# Reshaping a nanobody against a Fusobacterium antitoxin

The target is an antitoxin from Fusobacterium: MVLKFHYIKNKNNIFQSCEVNEKYKFISFYLHNPIDCKNFLKFTKKALEENLKKDISGEAVAAELDIEENKIIIYDIDTYFDGDEPDELLEIKKEDLIYILDRWIKFLEKPITDENYEEIFEMEDPVVKVLKDGKYVII

The starting nanobody, numbered sequentially along its chain, is: QLQLVESGGGLVQAGGSMRLSCAASGTEFVSLVGWHRQAPGKQRELVAKISRYGVTYDDSVKGRFTISRDNTKNTVYLQMNSLKVEDTAVYYCAAVGRQEPYRIYWGQGTQVTVSS

Predicted complex (target, then binder):
Amino acid sequence: MVLKFHYIKNKNNIFQSCEVNEKYKFISFYLHNPIDCKNFLKFTKKALEENLKKDISGEAVAAELDIEENKIIIYDIDTYFDGDEPDELLEIKKEDLIYILDRWIKFLEKPITDENYEEIFEMEDPVVKVLKDGKYVII
Amino acid sequence: QLQLVESGGGLVQAGGSMRLSCAASGTEFVSLVGWHRQAPGKQRELVAKISRYGVTYDDSVKGRFTISRDNTKNTVYLQMNSLKVEDTAVYYCAAVGRQEPYRIYWGQGTQVTVSS
Repeated sequence: MVLKFHYIKNKNNIFQSCEVNEKYKFISFYLHNPIDCKNFLKFTKKALEENLKKDISGEAVAAELDIEENKIIIYDIDTYFDGDEPDELLEIKKEDLIYILDRWIKFLEKPITDENYEEIFEMEDPVVKVLKDGKYVII
Repeated sequence: QLQLVESGGGLVQAGGSMRLSCAASGTEFVSLVGWHRQAPGKQRELVAKISRYGVTYDDSVKGRFTISRDNTKNTVYLQMNSLKVEDTAVYYCAAVGRQEPYRIYWGQGTQVTVSS
């Protein structure tokens, strides 16, 4: 999985953006929270580090900490809201999500002095599963 | 903290109409909002929602129920037409908040009773 932290310019506004391979889009959706994004991400990071049984779902995606398997399960927030079984889910190691969150929080806190500044880094591929005929299949 | 206040429930005859309202209060915008219902002895089920994908209805209410939203009042409505006895349930307003914690917030529910 390749992540890019960079800036998007829209008229007179500059904002932070995370790009990721389309297959891993739920990671980007998790990092992109509109209001109070840094406080949510700091709360999430603390909850993961301390294995707290807290709801760490974002605006666009639900997220569940599996303490026994040491992983986070991320899927569409609409599926969570509906109480349905997810058609697609992403599984990422807890430590990998903590690393991404720490790095993203630092990027959000960085003063914007160079609009062309970017950070590109590679992580181990998360597992993406889709529901086919009542079974999850790795894709 | 997000608070949801439901109103508009009560007793109605089969074939009648009723409108439910859900006022969202607090400093928080809601991004995903809708209605669930729970009939006696049944599990809570989605009735209708407004999400980033548009409006979604359960098949059992399609063409009879209409969900709408007034962003100026931060209020969600469920217009229920052609009511059936099987629509009898407690109706819950639900929303996902846009501020920490991003979880499902539930109203206390409002009873809808459809008599034959």

Every structure and outcome here reflects a computational prediction, not a laboratory measurement.

## Mutant 1

With Gly34Asp/Arg98Gln, the binder's predicted hold on the target loosens. Arg98 in CDR3 gives up the charge behind its salt bridge to target Glu59, while CDR1 gains an acid near target Phe81. Either could hurt, but the mutant cannot be placed reliably enough to tell.

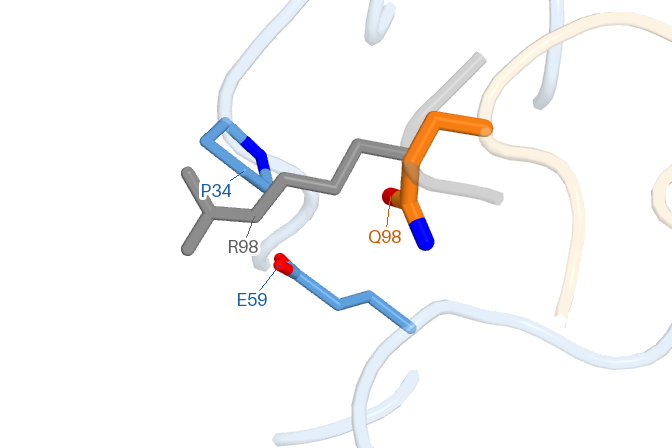
Arg98Gln overlaid on the earlier pose, with the old side chain gray, the new one orange, and target Pro34 and Glu59 blue. These views use one predicted model apiece and draw its polar contacts as dashes; the text follows the consensus of the predictions, so the two can differ.

## Mutant 2

In the presence of Leu32Asn/Ser51His/Tyr53Arg/Tyr102Trp, modelled binding appears diminished. In the running best, Leu32 rests against target Ile77, Asp78 and Phe81, and Ser51 hydrogen-bonds to that aspartate. Polar asparagine may suit this largely greasy patch poorly, although the new contacts are uncertain.

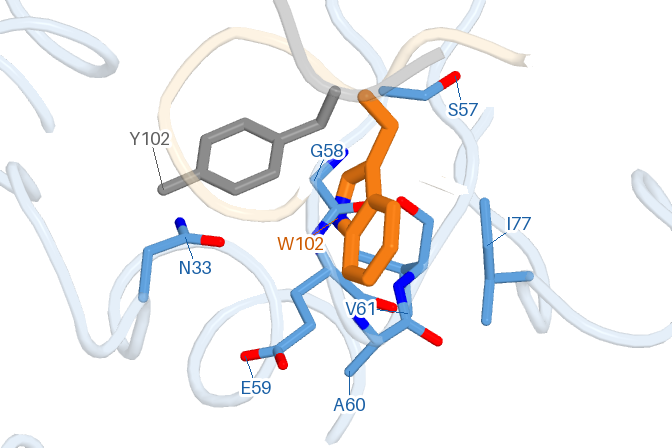
Tyr102Trp overlaid on the earlier pose, near target Ser57, Gly58 and Glu59.

## Mutant 3

Introduce Ser31Ile/Leu32Ile/Tyr53Glu/Tyr102Val and what you get is a predicted decline in binding. The binder loses two rings: Tyr53, which lay against target Asp78, and Tyr102, which covered target Phe40, Gly58 and Glu59. No dependable pose emerges, and no single change can be blamed.

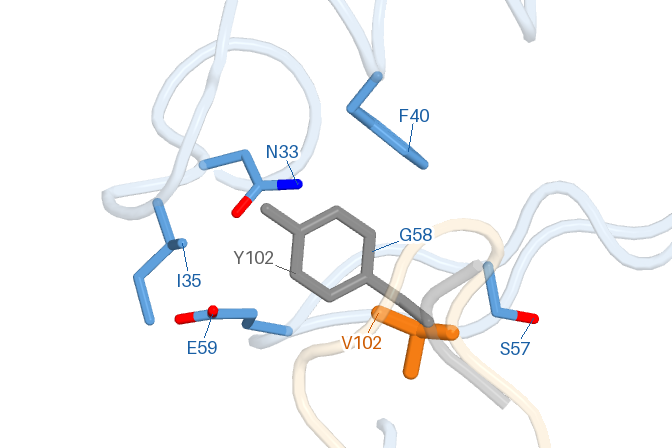
Tyr102Val with target Phe40, Gly58 and Glu59.

## Mutant 4

Val33Met/Lys49His/Tyr53Phe/Arg98Tyr is flagged by the prediction as probably far looser than the running best. Lys49 in CDR2 pairs with target Asp78 and Asp82, and Arg98 with target Glu59. Removing both positive charges from an acidic interface is a plausible cost, though the mutant's geometry is unresolved.

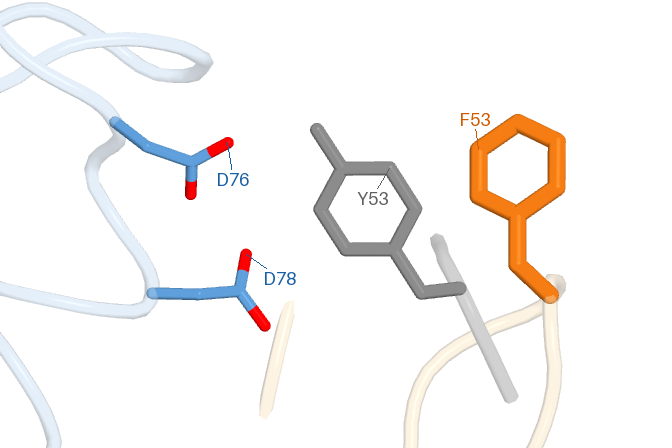
Tyr53Phe overlaid on the earlier pose, beside target Asp76 and Asp78.

## Mutant 5

If the binder is given Tyr102Thr/Ile104Leu, it is predicted to bind the target far better. Thr102 trades the tyrosine's packing for a hydrogen bond to target Asp55, while Leu104 keeps isoleucine's contacts with target Tyr80 and Phe81.

Between them, binder Arg103 shifts its packing from target Asp55 to Ser57 and Gly58, gaining a hydrogen bond to the Ser57 backbone. A smaller residue at 102 may let CDR3 settle along this target loop, though neither change is tested alone. Both are carried forward.

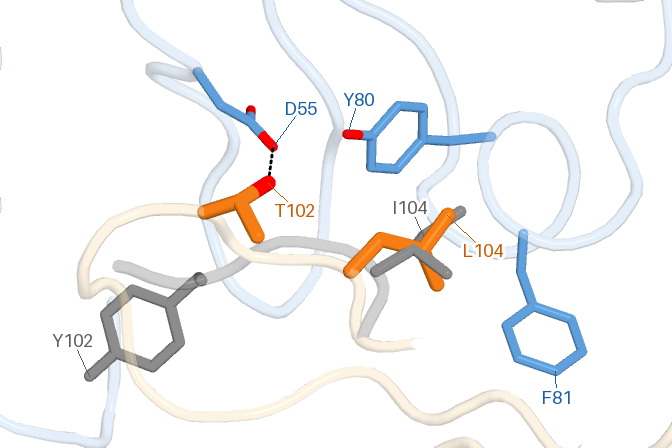
Tyr102Thr/Ile104Leu, with the two binders overlaid, beside target Asp55, Tyr80 and Phe81.

## Mutant 6

Leu32Ile/Pro101Phe, when placed in the running best, shifts predicted binding very unfavorably. Ile32 keeps leucine's partners, and Phe101 reaches target Phe40 and Phe43, where proline only grazed target Asp55. However, binder Thr102 and Arg103 lose hydrogen bonds to the target loop at Asp55 and Ser57. The added aromatic contact apparently fails to compensate.

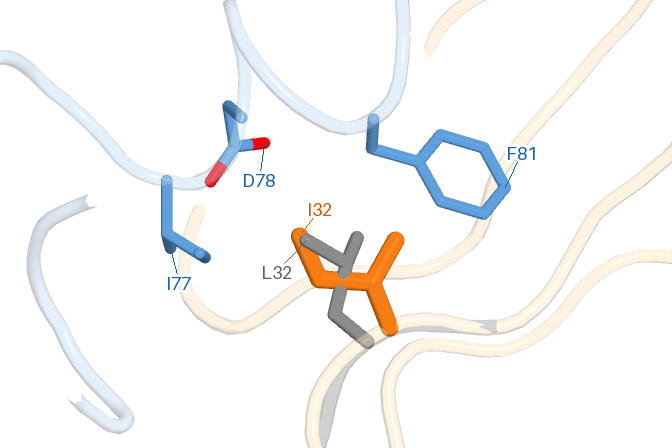
Leu32Ile with target Ile77, Asp78 and Phe81.

## Mutant 7

With Leu32Ile/Gln99Gly, the binder's computed hold loosens sharply. Gln99 lay against target Phe40 and Phe43 and hydrogen-bonded to the Asp55 backbone, whereas glycine makes no lasting contact. Binder Tyr53 and Thr102 also lose hydrogen bonds. Since Ile32 again keeps the same partners, a less well anchored CDR3 is the likelier explanation.

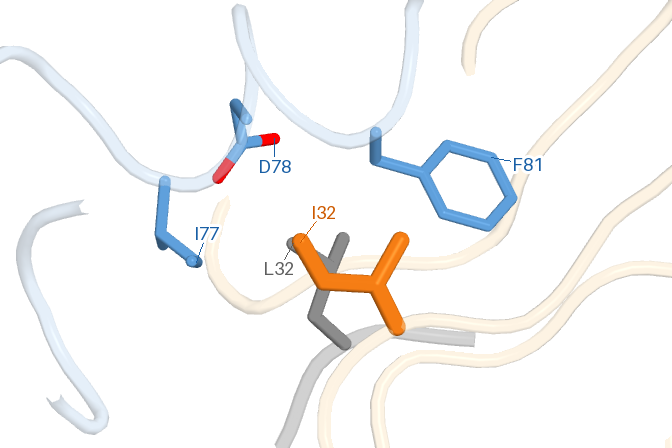
Leu32Ile beside target Ile77, Asp78 and Phe81.

## Mutant 8

In the presence of Phe29Leu/Leu32Phe/Val96Trp/Arg98Lys, predicted binding appears greatly diminished. Binder Leu32 and Val96 both touch target Ile77, so enlarging them together may crowd the target helix. Without a trustworthy pose, that remains conjecture.

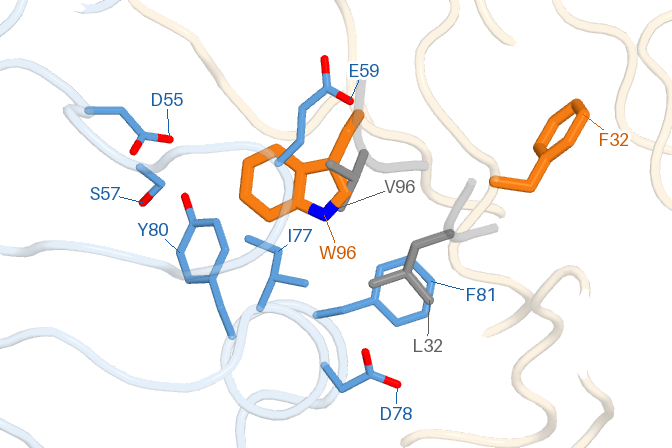
Leu32Phe/Val96Trp overlaid on the earlier pose, near target Ile77, Tyr80 and Phe81.

## Mutant 9

Introduce Leu32Tyr/Tyr53Asn/Arg103Leu/Leu104Tyr and you get a steep decline in modelled binding, with no settled pose. Leucine at 103 cannot reproduce arginine's salt bridge to target Glu59. The two new tyrosines may also be too bulky for the places the leucines occupied around target Phe81.

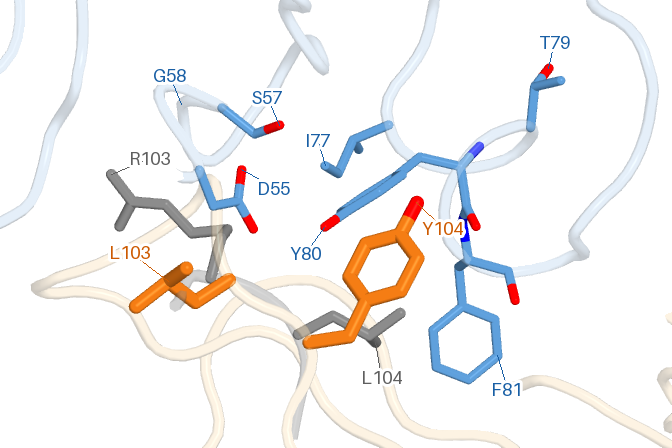
Arg103Leu/Leu104Tyr overlaid on the earlier pose, near target Ser57, Tyr80 and Phe81.

## Mutant 10

Val33Met/Tyr53Glu/Gln99Gly/Arg103Asp is flagged as probably much looser than the running best in the computed comparison. It removes the Gln99 side chain from target Phe40 and Phe43 and reverses the charge facing target Glu59. Repulsion there is plausible, but the new arrangement is unclear.

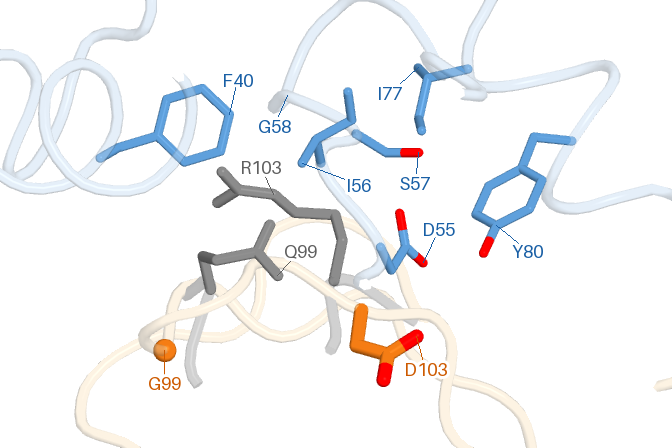
Gln99Gly/Arg103Asp with target Phe40, Asp55 and Ser57.

## Mutant 11

If the binder is given Phe29Tyr/Ser51Arg/Gln99Gly/Thr102Val, it is expected to bind far worse. Ser51 and Thr102, which hydrogen-bonded to target Asp78 and Asp55 respectively, both lose their hydroxyls, and the Gln99 side chain goes too. These losses may add up, though no reliable structure confirms it.

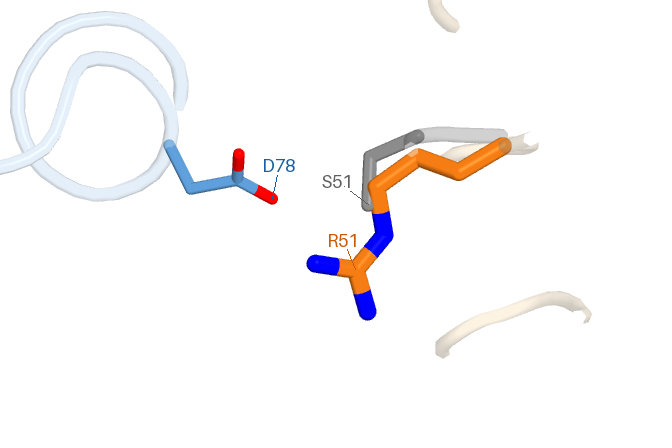
Ser51Arg overlaid on the earlier pose, beside target Asp78.

## Mutant 12

Leu32Ile/Val33Met/Arg98Tyr/Arg103Gln, when placed in the running best, shifts computed binding strongly for the worse. Arg98 touched target Ile35, and Arg103 paired with target Glu59. Glutamine can hydrogen-bond but cannot form that salt bridge, so lost charge may matter. Where this mutant sits is uncertain.

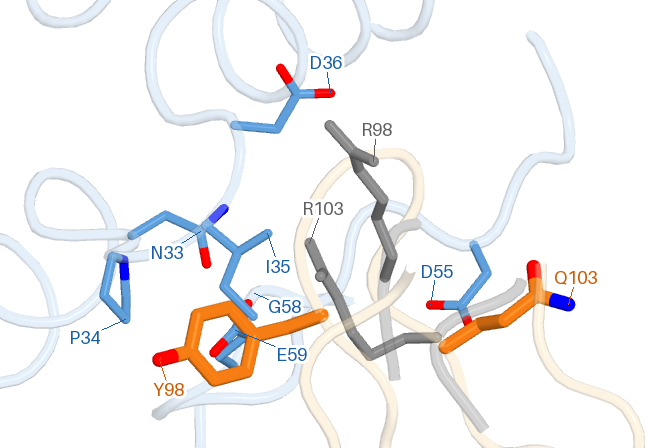
Arg98Tyr/Arg103Gln overlaid on the earlier pose, near target Ile35, Asp55 and Glu59.

## Mutant 13

With Phe29Gln/Val33Ile/Tyr53Pro/Arg103Ile, the predicted hold loosens greatly, leaving no convincing pose. Isoleucine cannot supply the polar side-chain contacts of binder Arg103. Proline removes the ring that lay against target Asp78 and may also distort CDR2.

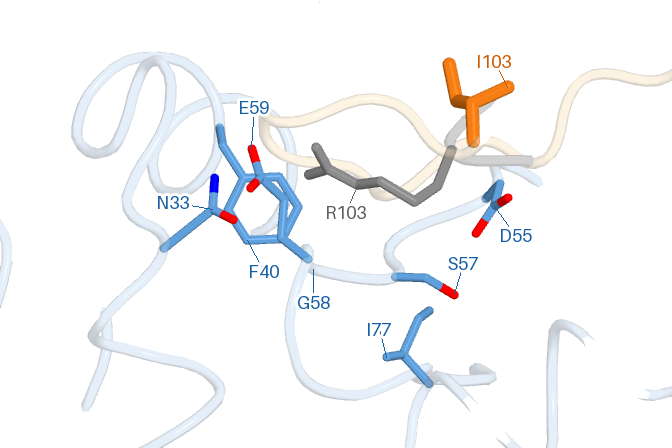
Arg103Ile overlaid on the earlier pose, near target Phe40, Ser57 and Glu59.

## Mutant 14

In the presence of Ser51His/Pro101Phe, modelled binding appears much diminished. A ring replaces the small serine bonded to target Asp78, and CDR3 loses a proline that made little contact but restricted its backbone. The mutant has no well-defined placement, so contacts cannot separate these effects.

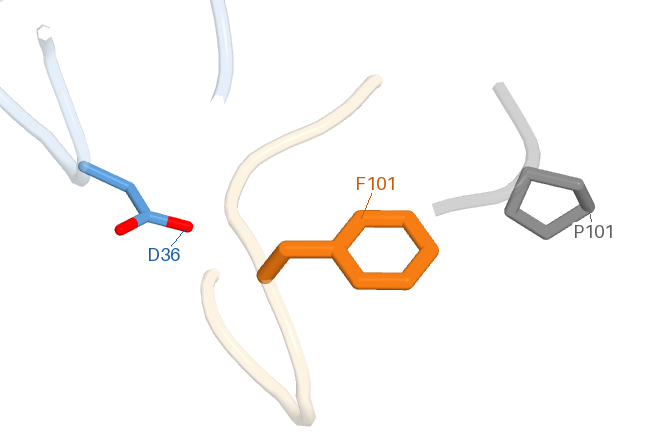
Pro101Phe overlaid on the earlier pose, near target Asp36.

## Mutant 15

Introduce Leu32Ile/Arg52Gly/Arg98Gln/Arg103Asp and the result is a large predicted decline in binding. Three binder arginines disappear, including Arg52, paired with target Asp76, and Arg103, paired with target Glu59. So large a swing toward negative charge probably suits this acidic surface poorly, although the new contacts are unknown.

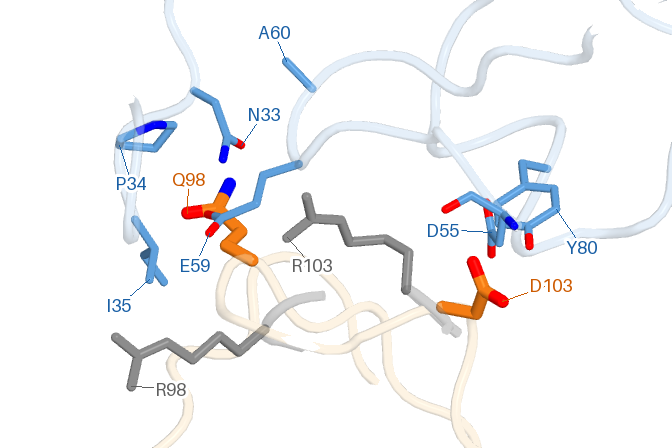
Arg98Gln/Arg103Asp overlaid on the earlier pose, near target Ile35, Asp55 and Glu59.

## Mutant 16

Ser31Ile/Leu32Ile/Tyr53Glu/Pro101Phe is flagged by the prediction as probably tighter than the running best. The pose shifts, and Phe101 nestles among target Phe43, Ala47, Lys54 and Ile56. Ile31 reaches target Glu59, where serine had no stable partner, and Ile32 stays on target Ile77 and Phe81. Binder Phe29 and Val96 pick up target Ile35 and Tyr80, respectively.

The added packing seems to outweigh some polar costs. Glu53 sits near the like-charged target Asp78, binder Ser51 loses its hydrogen bond, and binder Arg52 loses its salt bridge. Each of these four changes has appeared in a losing mutant, which suggests that their value depends on the surrounding residues. All four are carried forward.

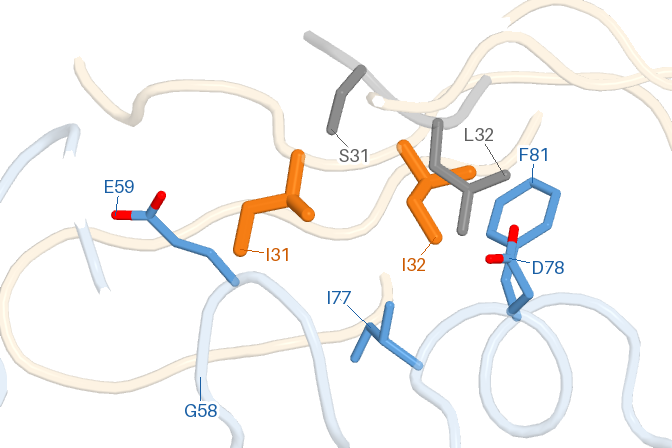
Ser31Ile/Leu32Ile with target Glu59, Ile77 and Phe81.

## Mutant 17

If the binder is given Arg52Gly/Arg98Tyr/Phe101Gly/Thr102Val, it is predicted to bind far worse. Gly101 vacates the patch around target Phe43. Tyr98 touches target Ile35 and Phe40 but forfeits arginine's bonds to target Asn33 and Glu59, and the backbone pairing of binder residue 102 slips from target Asp55 to Ser57. Arg52 was making little contact, so the CDR3 changes are the likelier cause.

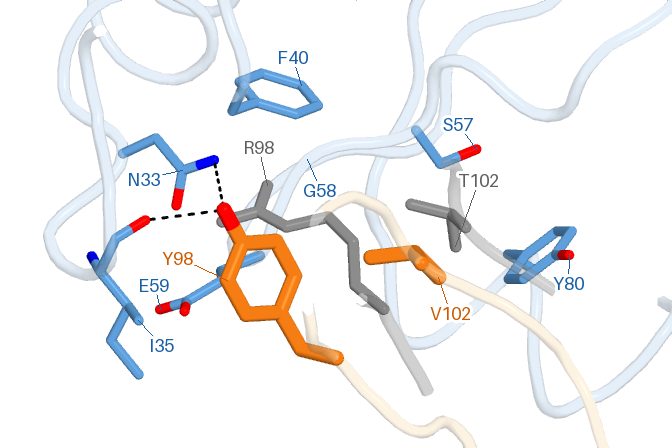
Arg98Tyr/Thr102Val with target Ile35, Phe40, Ser57 and Glu59.

## Mutant 18

Ile32Phe/Arg98His/Phe101Leu/Leu104Gly, when placed in the running best, shifts predicted binding heavily for the worse. Glycine leaves no side chain to meet target Tyr80 and Phe81, histidine is a poor salt-bridge partner for target Glu59, and leucine offers target Phe43 less surface. Any of these could contribute, and no credible pose distinguishes them.

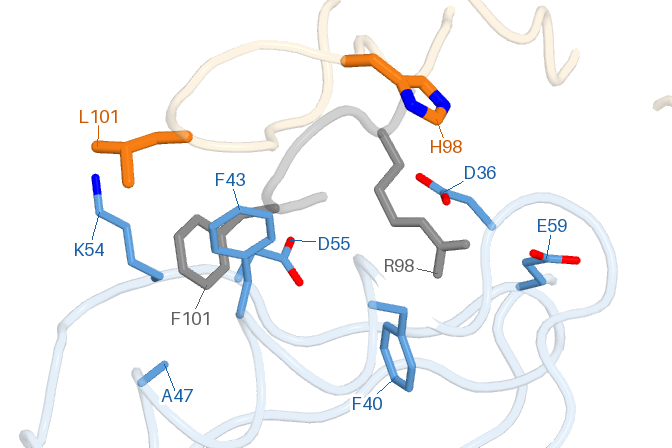
Arg98His/Phe101Leu overlaid on the earlier pose, near target Phe40, Phe43 and Glu59.

## What the predictions favor

The best design overall is mutant 16, which carries Ser31Ile/Leu32Ile/Tyr53Glu/Pro101Phe/Tyr102Thr/Ile104Leu. Its interface is modelled with confidence, and it is predicted to bind far better than the start.

Its sequence is: QLQLVESGGGLVQAGGSMRLSCAASGTEFVIIVGWHRQAPGKQRELVAKISREGVTYDDSVKGRFTISRDNTKNTVYLQMNSLKVEDTAVYYCAAVGRQEFTRLYWGQGTQVTVSS

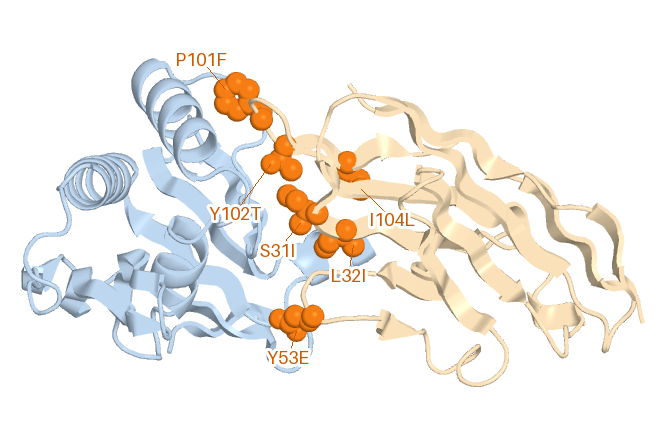
The final complex, with the target pale blue, the binder pale orange and the side chains that differ from the start as orange spheres.

The predictions favor a compact, mostly aliphatic cradle for target Phe81 and its helix neighbors Ile77 and Tyr80. Binder Ile32, Leu46, Ala94, Val96 and Leu104 provide it, while binder His36 hydrogen-bonds to the backbone of target Phe81. Nearby acids call for positive partners: Lys49 for target Asp78 and Asp82, and a CDR3 arginine, finally Arg98, for target Glu59.

Along the target loop at Asp55 and Ser57, the favored designs place a small, hydrogen-bonding threonine at binder position 102. A phenylalanine at 101 can fill the patch around target Phe43 and Ile56, but it features in a predicted gain only alongside the changes at 31, 32 and 53 and a shifted pose.

The predictions argue against stripping out the CDR3 arginines, putting aromatic bulk at binder positions 32, 96 or 104, and cutting contacting side chains back to glycine. Because every mutant combines several changes, these are preferences of combinations, and a change that loses in one setting can be worth trying in another.